# Designing an antibody Fv against a BrnT family toxin

The target is a BrnT family toxin from the Terrabacteria group: MRYNFDWDPAKEKRNIRKHKLAFRQAATIFRDPDQISVYDEDHSENEDRWITIGIDRGGILRVVVHTFEQVDDNVCEIRIISARKATDSESNQYREKII

The starting Fv, numbered sequentially along each chain: VH: EVKLVESGGGLVAPGGSLKLSCAASGFTFSKRRMSWVRQTPEKRLEWVAYIRGKGDKTYYPDTVKGRFTISRDNAKNTLYLQMSSLKSEDTAIYYCIRFGNNPQYWGQGTTLTVSS VL: DVLMTQTPLSLPVSLGDQASISCRSSQTFSNPPFQGYLEWYLQKPGQSPKLLIYRISNRFSGVPDRFSGSGSGTDFTLKISRVEAEDLGVYYCFQFIEYRLTFGGGTKLEIK

Computed backbone of the complex, before any changes:
Amino acid sequence: MRYNFDWDPAKEKRNIRKHKLAFRQAATIFRDPDQISVYDEDHSENEDRWITIGIDRGGILRVVVHTFEQVDDNVCEIRIISARKATDSESNQYREKII
Amino acid sequence: EVKLVESGGGLVAPGGSLKLSCAASGFTFSKRRMSWVRQTPEKRLEWVAYIRGKGDKTYYPDTVKGRFTISRDNAKNTLYLQMSSLKSEDTAIYYCIRFGNNPQYWGQGTTLTVSS
Amino acid sequence: DVLMTQTPLSLPVSLGDQASISCRSSQTFSNPPFQGYLEWYLQKPGQSPKLLIYRISNRFSGVPDRFSGSGSGTDFTLKISRVEAEDLGVYYCFQFIEYRLTFGGGTKLEIK
């Protein structure tokens, strides 16, 4: 499965200022085999949004809000909307698999 | 408490039409994806229809596509399934499902029988 | 389309036996956001299906620890370590891929 990542450059700039995290780094969580995704029930009014928690390439647990679309059998498109470091509570939930 | 109550089932002749309703309470209905699932007399569970919270996207399996229409009235907290061109294989208990993250919430079901 | 093949269709047991139910999918669930959306349900006579296991191996609140789920890729198993009378009924595996809900054919757990 190949993932094509996209994002709004202006949203990435704001995310870097606020969270010191580029979306290119955040995208590496999708290589975590233990990642967990949940549908964002509160923010999916106009498009389907997901919240994925996973460990990035640098070993840091991240929370990423994104879209998802499978465009063919082997290719998925993901647009990243926001990304941040997981809280201690979210880290405990991830380790215990109770998200 | 999440509550889903289906109604509108009954006996219909082949080729007939029927509209099911599901009254929802205990959650913000307009934000939740909803689905219909049916259980055949053979106890098989089959997905029938899916609708997004806003109501702007719907999906169906090929077995019912073109004959069934899922809709919602978010002001009335009500989910609908309009069924037409009914066949004997549509005979089932129809469940309203609040679809989402685990768990899914199921109604009690309403029974459709298609028989001559 | 994804097919879920559930075996056996009927599983006669004595009370106290271990029971094992298999669910096999025609496609793997390795891709987000669908990873881990494999569930097990029990339907008792006259009731709607009730959740037992979510995300392959997590017991839902109130489910006894004699129930366990396992598996990966395309092969999943529900085990009951010691069957009790309240465990009788029809078991279904379930998966979600985007908007599509797919169910196994059911396994009737019954007394021999």

All structures and effects on binding described here are computed predictions, not experimental measurements.

## Step 1

Problem: VH R33 (CDR-H1) rests against target Y39 and forms a salt bridge with E41. VH N101 (CDR-H3) touches target V38 and Y39, hydrogen-bonding to the latter's backbone. VL Q35 (CDR-L1) has no steady partner. What do VH R33M, VH N101A and VL Q35V do?

Solution: Predicted affinity is much lower, and the complex cannot be modelled reliably. Methionine cannot form the salt bridge, nor alanine the side-chain hydrogen bond, so either loss may matter. The starting design remains the template.

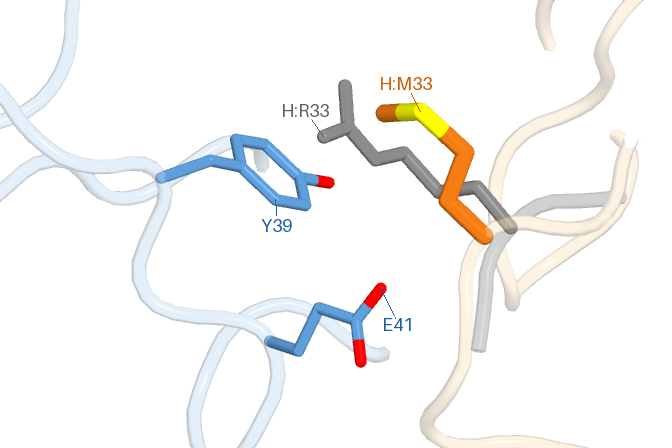
VH R33M near target Y39 and E41, with the old side chain gray, the new one orange and target residues blue. Each close-up shows one of several predicted models, with close polar atoms joined by dashes; the discussion ignores those that don't recur across predictions.

## Step 2

Problem: VH G55 (CDR-H2) makes no lasting contact, while VH N101 holds target V38 and Y39. How do VH G55S and N101G fare?

Solution: The pair has lower predicted affinity and is dropped. Neither new residue engages the target steadily, so the asparagine's contacts apparently go uncompensated here.

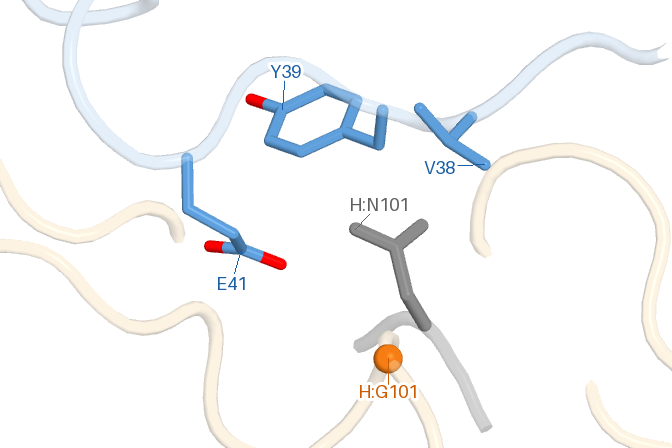
VH N101G with target V38, Y39 and E41.

## Step 3

Problem: VH K31 (CDR-H1) grazes target E41, D42 and E45. What follows from VH K31D, plus N101F beside target V38 and Y39?

Solution: Predicted affinity is far lower, with no dependable pose. The acidic loop may repel aspartate, and phenylalanine may crowd the neighbouring strand.

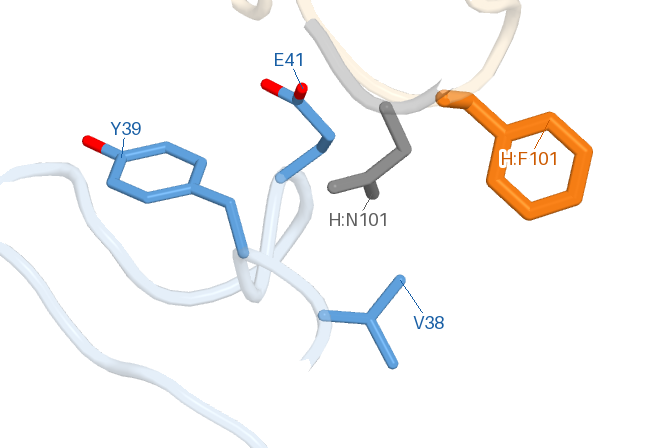
VH N101F, overlaid on the template's pose, with target V38, Y39 and E41.

## Step 4

Problem: VH R32 and R33 both pair with target E41, and R33 also touches Y39. VL R55 (CDR-L2) hydrogen-bonds to the backbone of target I99. Can VH R32Y, VH R33H and VL R55F stand in?

Solution: They give much lower predicted affinity and an uncertain placement. These rings carry little or no positive charge, which probably leaves E41 without its salt bridges.

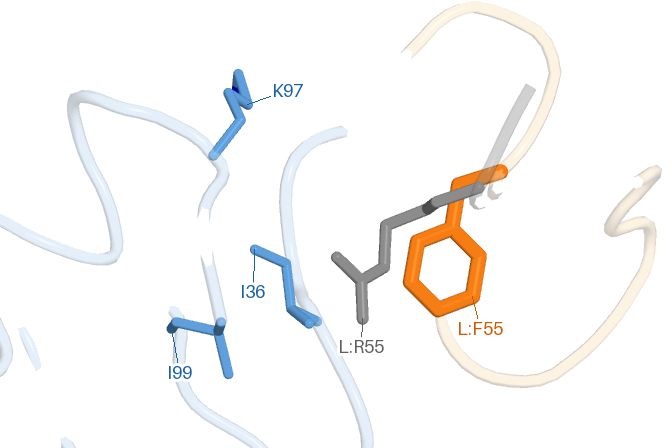
VL R55F, overlaid on the template's pose, with target I36, K97 and I99.

## Step 5

Problem: VH K31 skims the acidic loop, VH R32 pairs with target E41, and VH K54 (CDR-H2) hydrogen-bonds to target N46. What about VH K31L, R32E and K54S?

Solution: Again predicted affinity is far lower, and no trustworthy pose emerges. Removing positive charges while adding a negative one likely clashes with so acidic a surface.

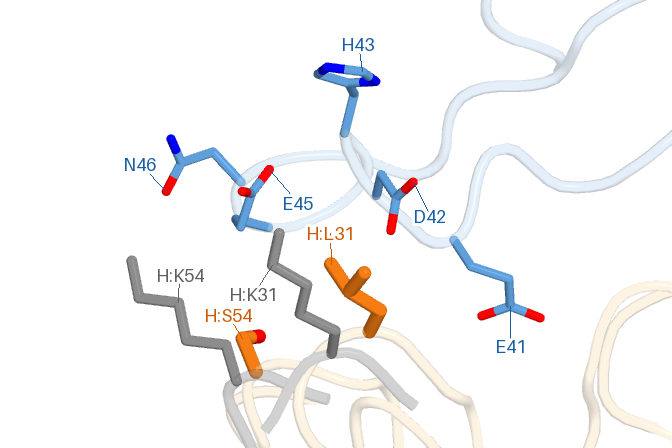
VH K31L and K54S, overlaid on the template's pose, with target E41, D42, H43, E45 and N46.

## Step 6

Problem: VH R52 (CDR-H2) forms a salt bridge with target D48, and VL P32 (CDR-L1) leans on target Y3. What happens with VH R52Y and VL P32N?

Solution: Predicted affinity is lower, and the binding mode is unresolved. The lost charge pair could be responsible, as could a floppier loop without proline.

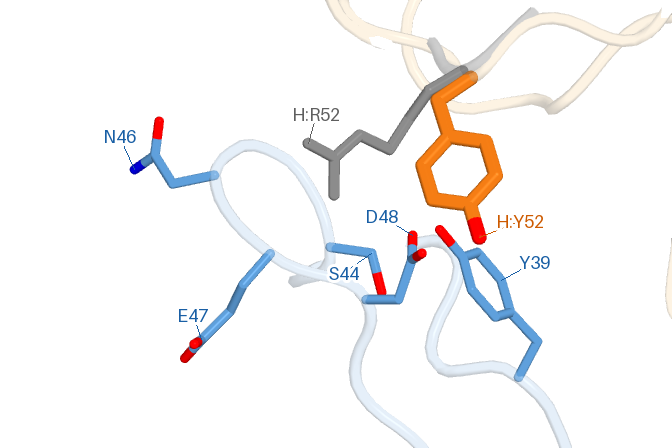
VH R52Y, overlaid on the template's pose, with target Y39, S44, N46, E47 and D48.

## Step 7

Problem: VL P32 meets target Y3, VL P33 meets W50 and F68, and VH R33 holds Y39 and E41. How do VH R33I, VL P32V and VL P33I compare?

Solution: The variant has much lower predicted affinity and no reliable placement. Isoleucine cannot pair with E41, and branched side chains, though hydrophobic, may not preserve the loop shape the prolines set.

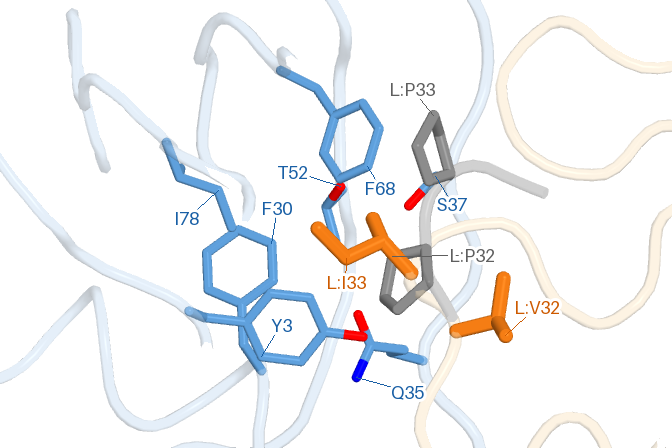
VL P33I and P32V with target Y3, F30, Q35, S37, T52, F68 and I78.

## Step 8

Problem: VH G100 (CDR-H3) brushes target E41, VH N101 holds V38 and Y39, and VL F29 (CDR-L1) has no steady contact. What do VH G100K, VH N101G and VL F29L bring?

Solution: Predicted affinity is higher, and this becomes the template. VH G101 hydrogen-bonds through its backbone to target E41, which K100 only brushes; VL L29 stays unengaged. Elsewhere, the VL P32 backbone gains a hydrogen bond to target Y3, and VL Q35 bonds to target S37 and the backbone of target Q35. Added positive charge or a resettled interface may help. N101G also appeared in step 2, so context seems to matter.

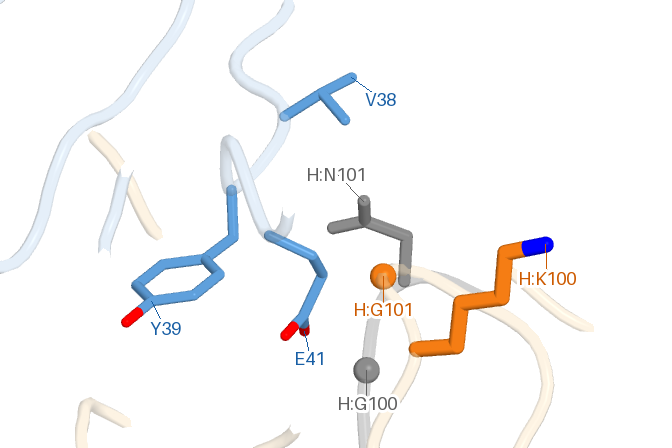
VH N101G and G100K with target V38, Y39 and E41.

## Step 9

Problem: In CDR-L1, VL S30 has no steady partner, F34 lies against target W50 and F68, and Q35 bonds to target Q35 and S37. What results from VL S30L, F34H and Q35K?

Solution: Predicted affinity is lower than the template's. VL L30 finds no partner and H34 keeps both aromatic neighbours, but K35 trades the glutamine's bonds for one to the target P33 backbone, a plausible cost.

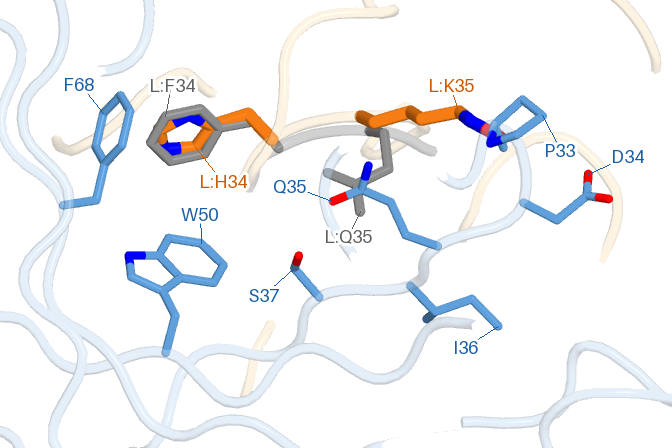
VL Q35K and F34H with target P33, D34, Q35, I36, S37, W50 and F68.

## Step 10

Problem: Suppose VL Q35K, at the position bonding to target Q35 and S37, comes with VH G55S, which has no steady contact to lose. What then?

Solution: This too gives lower predicted affinity. VH S55 stays unengaged. VL K35 touches target P33 and Q35 and bonds to the P33 backbone, but loses S37. Glutamine both donates and accepts hydrogen bonds, whereas lysine only donates, which may explain the poorer fit.

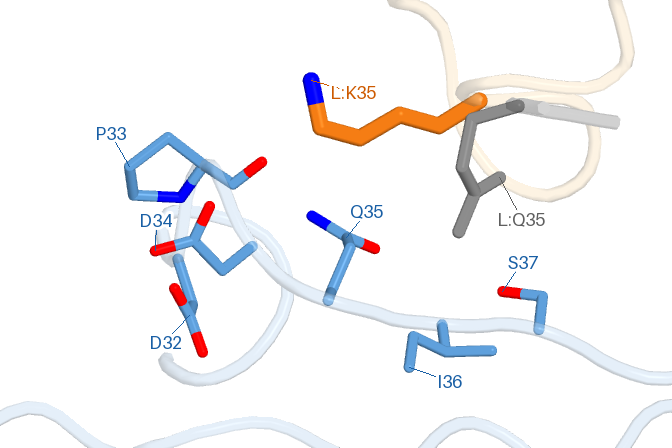
VL Q35K with target D32, P33, D34, Q35, I36 and S37.

## Step 11

Problem: VL P32 bonds to target Y3 and touches target Q35. VL N58 (CDR-L2) grazes target K97, and VL Y99 (CDR-L3) has no steady contact. What do VL P32G, N58F and Y99H change?

Solution: Predicted affinity is far lower, without a credible pose. Glycine may loosen CDR-L1, though the other mutations could contribute.

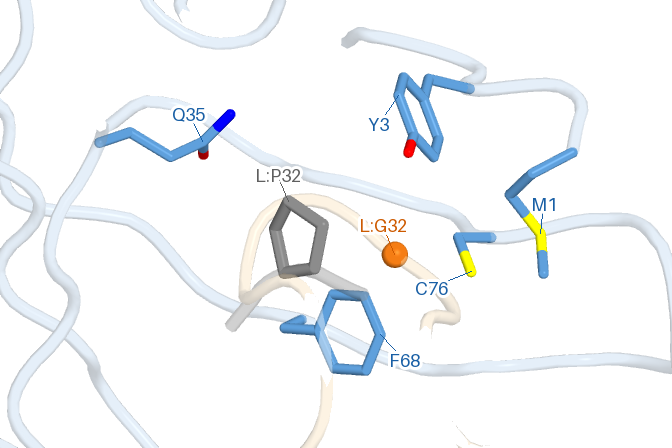
VL P32G with target M1, Y3, Q35, F68 and C76.

## Step 12

Problem: The VH G101 backbone bonds to target E41. In CDR-L1, VL N31 brushes target Y3, and VL Y37 bonds to the target S37 backbone. How do VH G101M, VL N31G and VL Y37L perform?

Solution: The result is much lower predicted affinity and an uncertain complex. Leucine lacks tyrosine's hydroxyl, and methionine may disturb the backbone approach to E41.

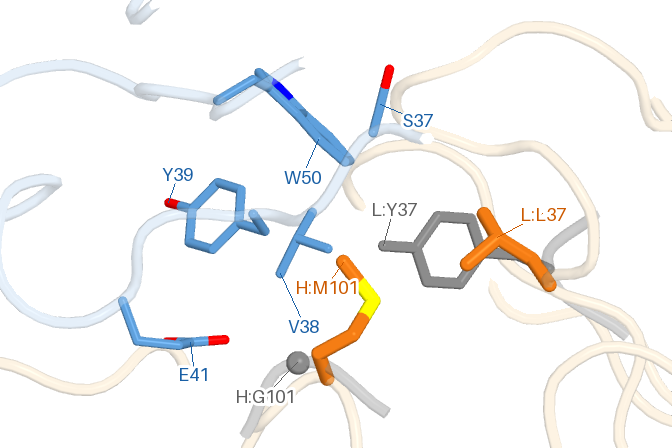
VL Y37L and VH G101M, overlaid on the template's pose, with target S37, V38, Y39, E41 and W50.

## Step 13

Problem: VH R32 lies against target E41, and VL Y37 bonds to the target S37 backbone. What is the effect of VH R32F and VL Y37F?

Solution: Predicted affinity is much lower, and the pose is unreliable. One mutation removes a charge beside the acidic loop, the other a bonding hydroxyl; either could explain it.

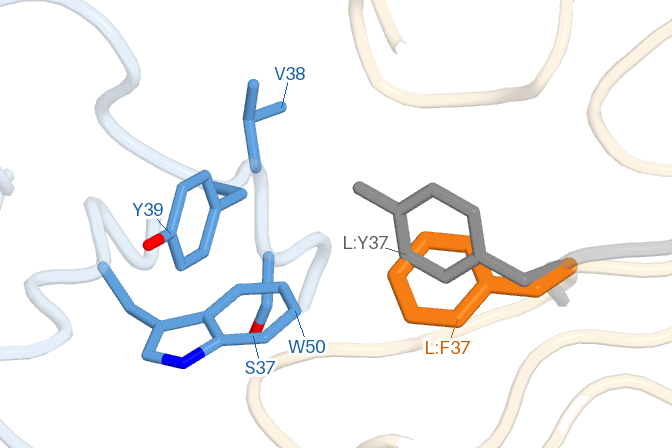
VL Y37F, overlaid on the template's pose, with target S37, V38, Y39 and W50.

## Step 14

Problem: VH G55 has no steady partner, and VL F34 sits against target W50 and F68. What do VH G55S and VL F34H do together?

Solution: Higher predicted affinity makes this the new template. VH S55 remains unengaged and VL H34 keeps the same aromatic partners, so these contacts do not explain the gain. Each mutation fared worse in combinations containing VL Q35K, casting further suspicion on that lysine.

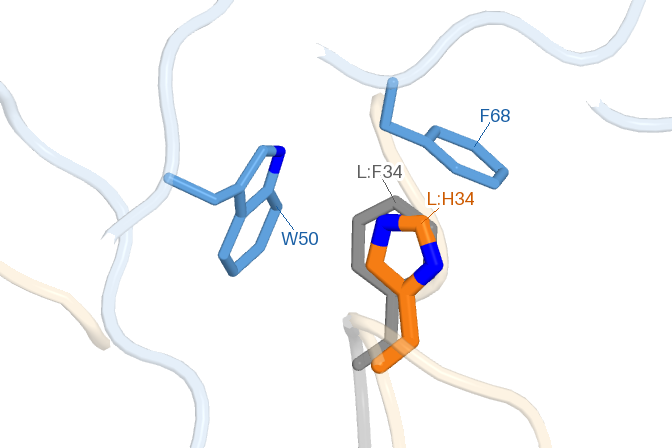
VL F34H with target W50 and F68.

## Step 15

Problem: VH R33 holds target Y39 and E41, VL N31 skims M1 and Y3, and VL H34 meets W50 and F68. Where do VH R33T, VL N31R and VL H34M lead?

Solution: They lead to far lower predicted affinity. VH T33 loses the salt bridge and only grazes Y39, VL M34 loses W50, and VL R31 settles against M1. VH K54 and VL Q35 also give up hydrogen bonds. New ones, to the backbones of target E45 and Y39, apparently cannot compensate.

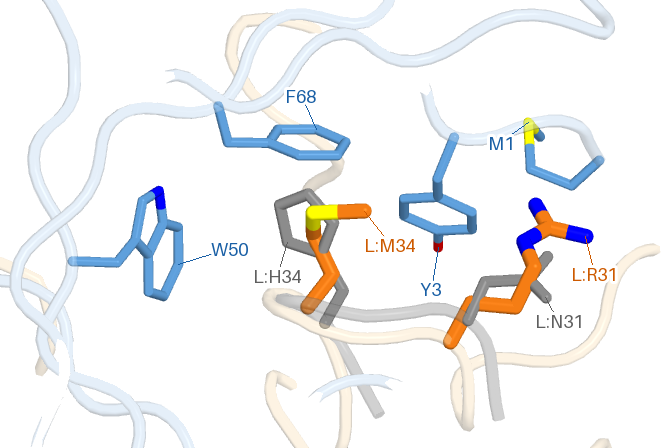
VL H34M and N31R with target M1, Y3, W50 and F68.

## Step 16

Problem: VL N31 lightly touches target M1 and Y3, while VL P32 bonds to Y3 and nestles against Y3 and target Q35. What do VL N31Y and P32F offer?

Solution: Predicted affinity is much lower. VL Y31 has no steady contact. VL F32 reaches target Y3, F30, Q35, H66, F68 and I78, but its backbone bond disappears and VL H34 loses F68. The larger ring probably displaces the loop, so more contact need not mean a better fit.

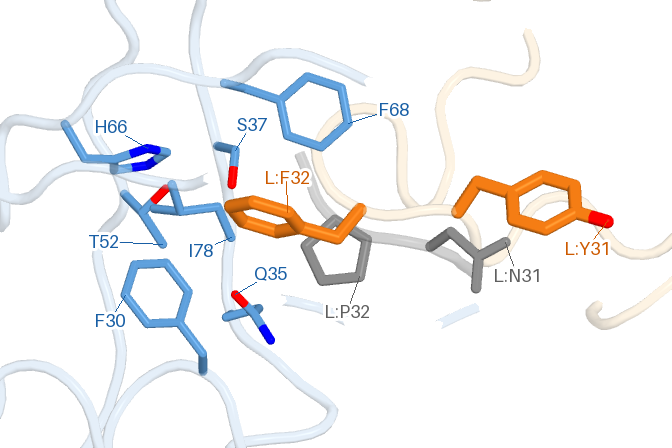
VL P32F and N31Y with target F30, Q35, S37, T52, H66, F68 and I78.

## Step 17

Problem: VH Q104 (CDR-H3) has no steady partner, and VL Q35 bonds to target Q35 and S37. How does VH Q104L with VL Q35K compare?

Solution: Predicted affinity is lower, so the template stands. VH L104 stays unengaged, and VL K35 again turns to target P33, giving up the glutamine's bonds. VH K54 gains contact with target E45 while R52 loosens against D48. The recurring lysine is the likeliest cause, though it is never tested alone.

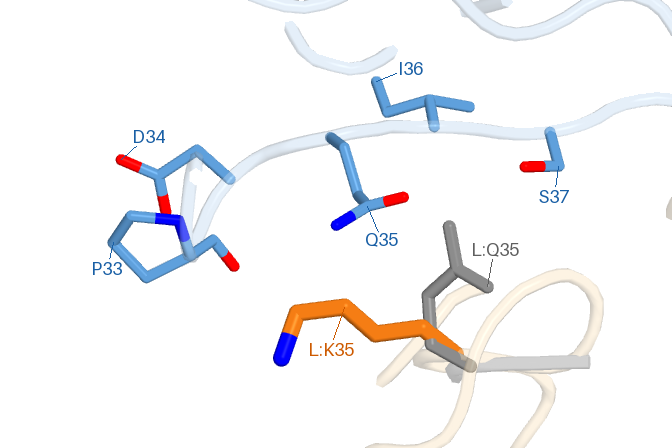
VL Q35K with target P33, D34, Q35, I36 and S37.

## What this target wants

The best design comes from step 14 and carries VH G55S, G100K and N101G with VL F29L and F34H: VH: EVKLVESGGGLVAPGGSLKLSCAASGFTFSKRRMSWVRQTPEKRLEWVAYIRGKSDKTYYPDTVKGRFTISRDNAKNTLYLQMSSLKSEDTAIYYCIRFKGNPQYWGQGTTLTVSS VL: DVLMTQTPLSLPVSLGDQASISCRSSQTLSNPPHQGYLEWYLQKPGQSPKLLIYRISNRFSGVPDRFSGSGSGTDFTLKISRVEAEDLGVYYCFQFIEYRLTFGGGTKLEIK

Its predicted affinity is far higher than the starting design's, and its modelled interface is moderately confident.

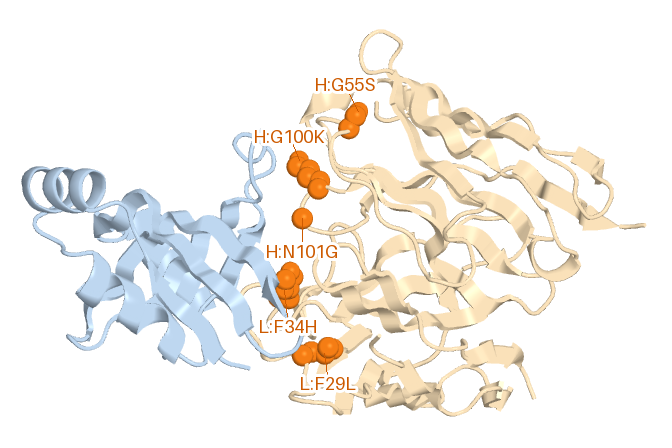
The final complex, with the target pale blue, the binder pale orange and side chains that differ from the start as orange spheres.

Against the target's acidic loop, the predictions favor positively charged VH side chains: R32 pairing with D42, R33 with E41 while touching Y39, R52 with D48, and K54 hydrogen-bonding to N46. VH K100 with G101 suits CDR-H3.

Against the target's strands, they favor a compact CDR-L1: VL P32 at Y3, and P33 with a ring such as H34 at W50 and F68, where VL E98 also touches F68. VL Q35 and Y37 supply an amide and a hydroxyl for hydrogen bonds around target Q35 and S37.

Although the mutations always come in combinations, the predictions argue against removing the VH arginines, placing acids near the acidic loop, replacing the CDR-L1 prolines or VL Y37, and putting bulk at VH 101 or lysine at VL 35.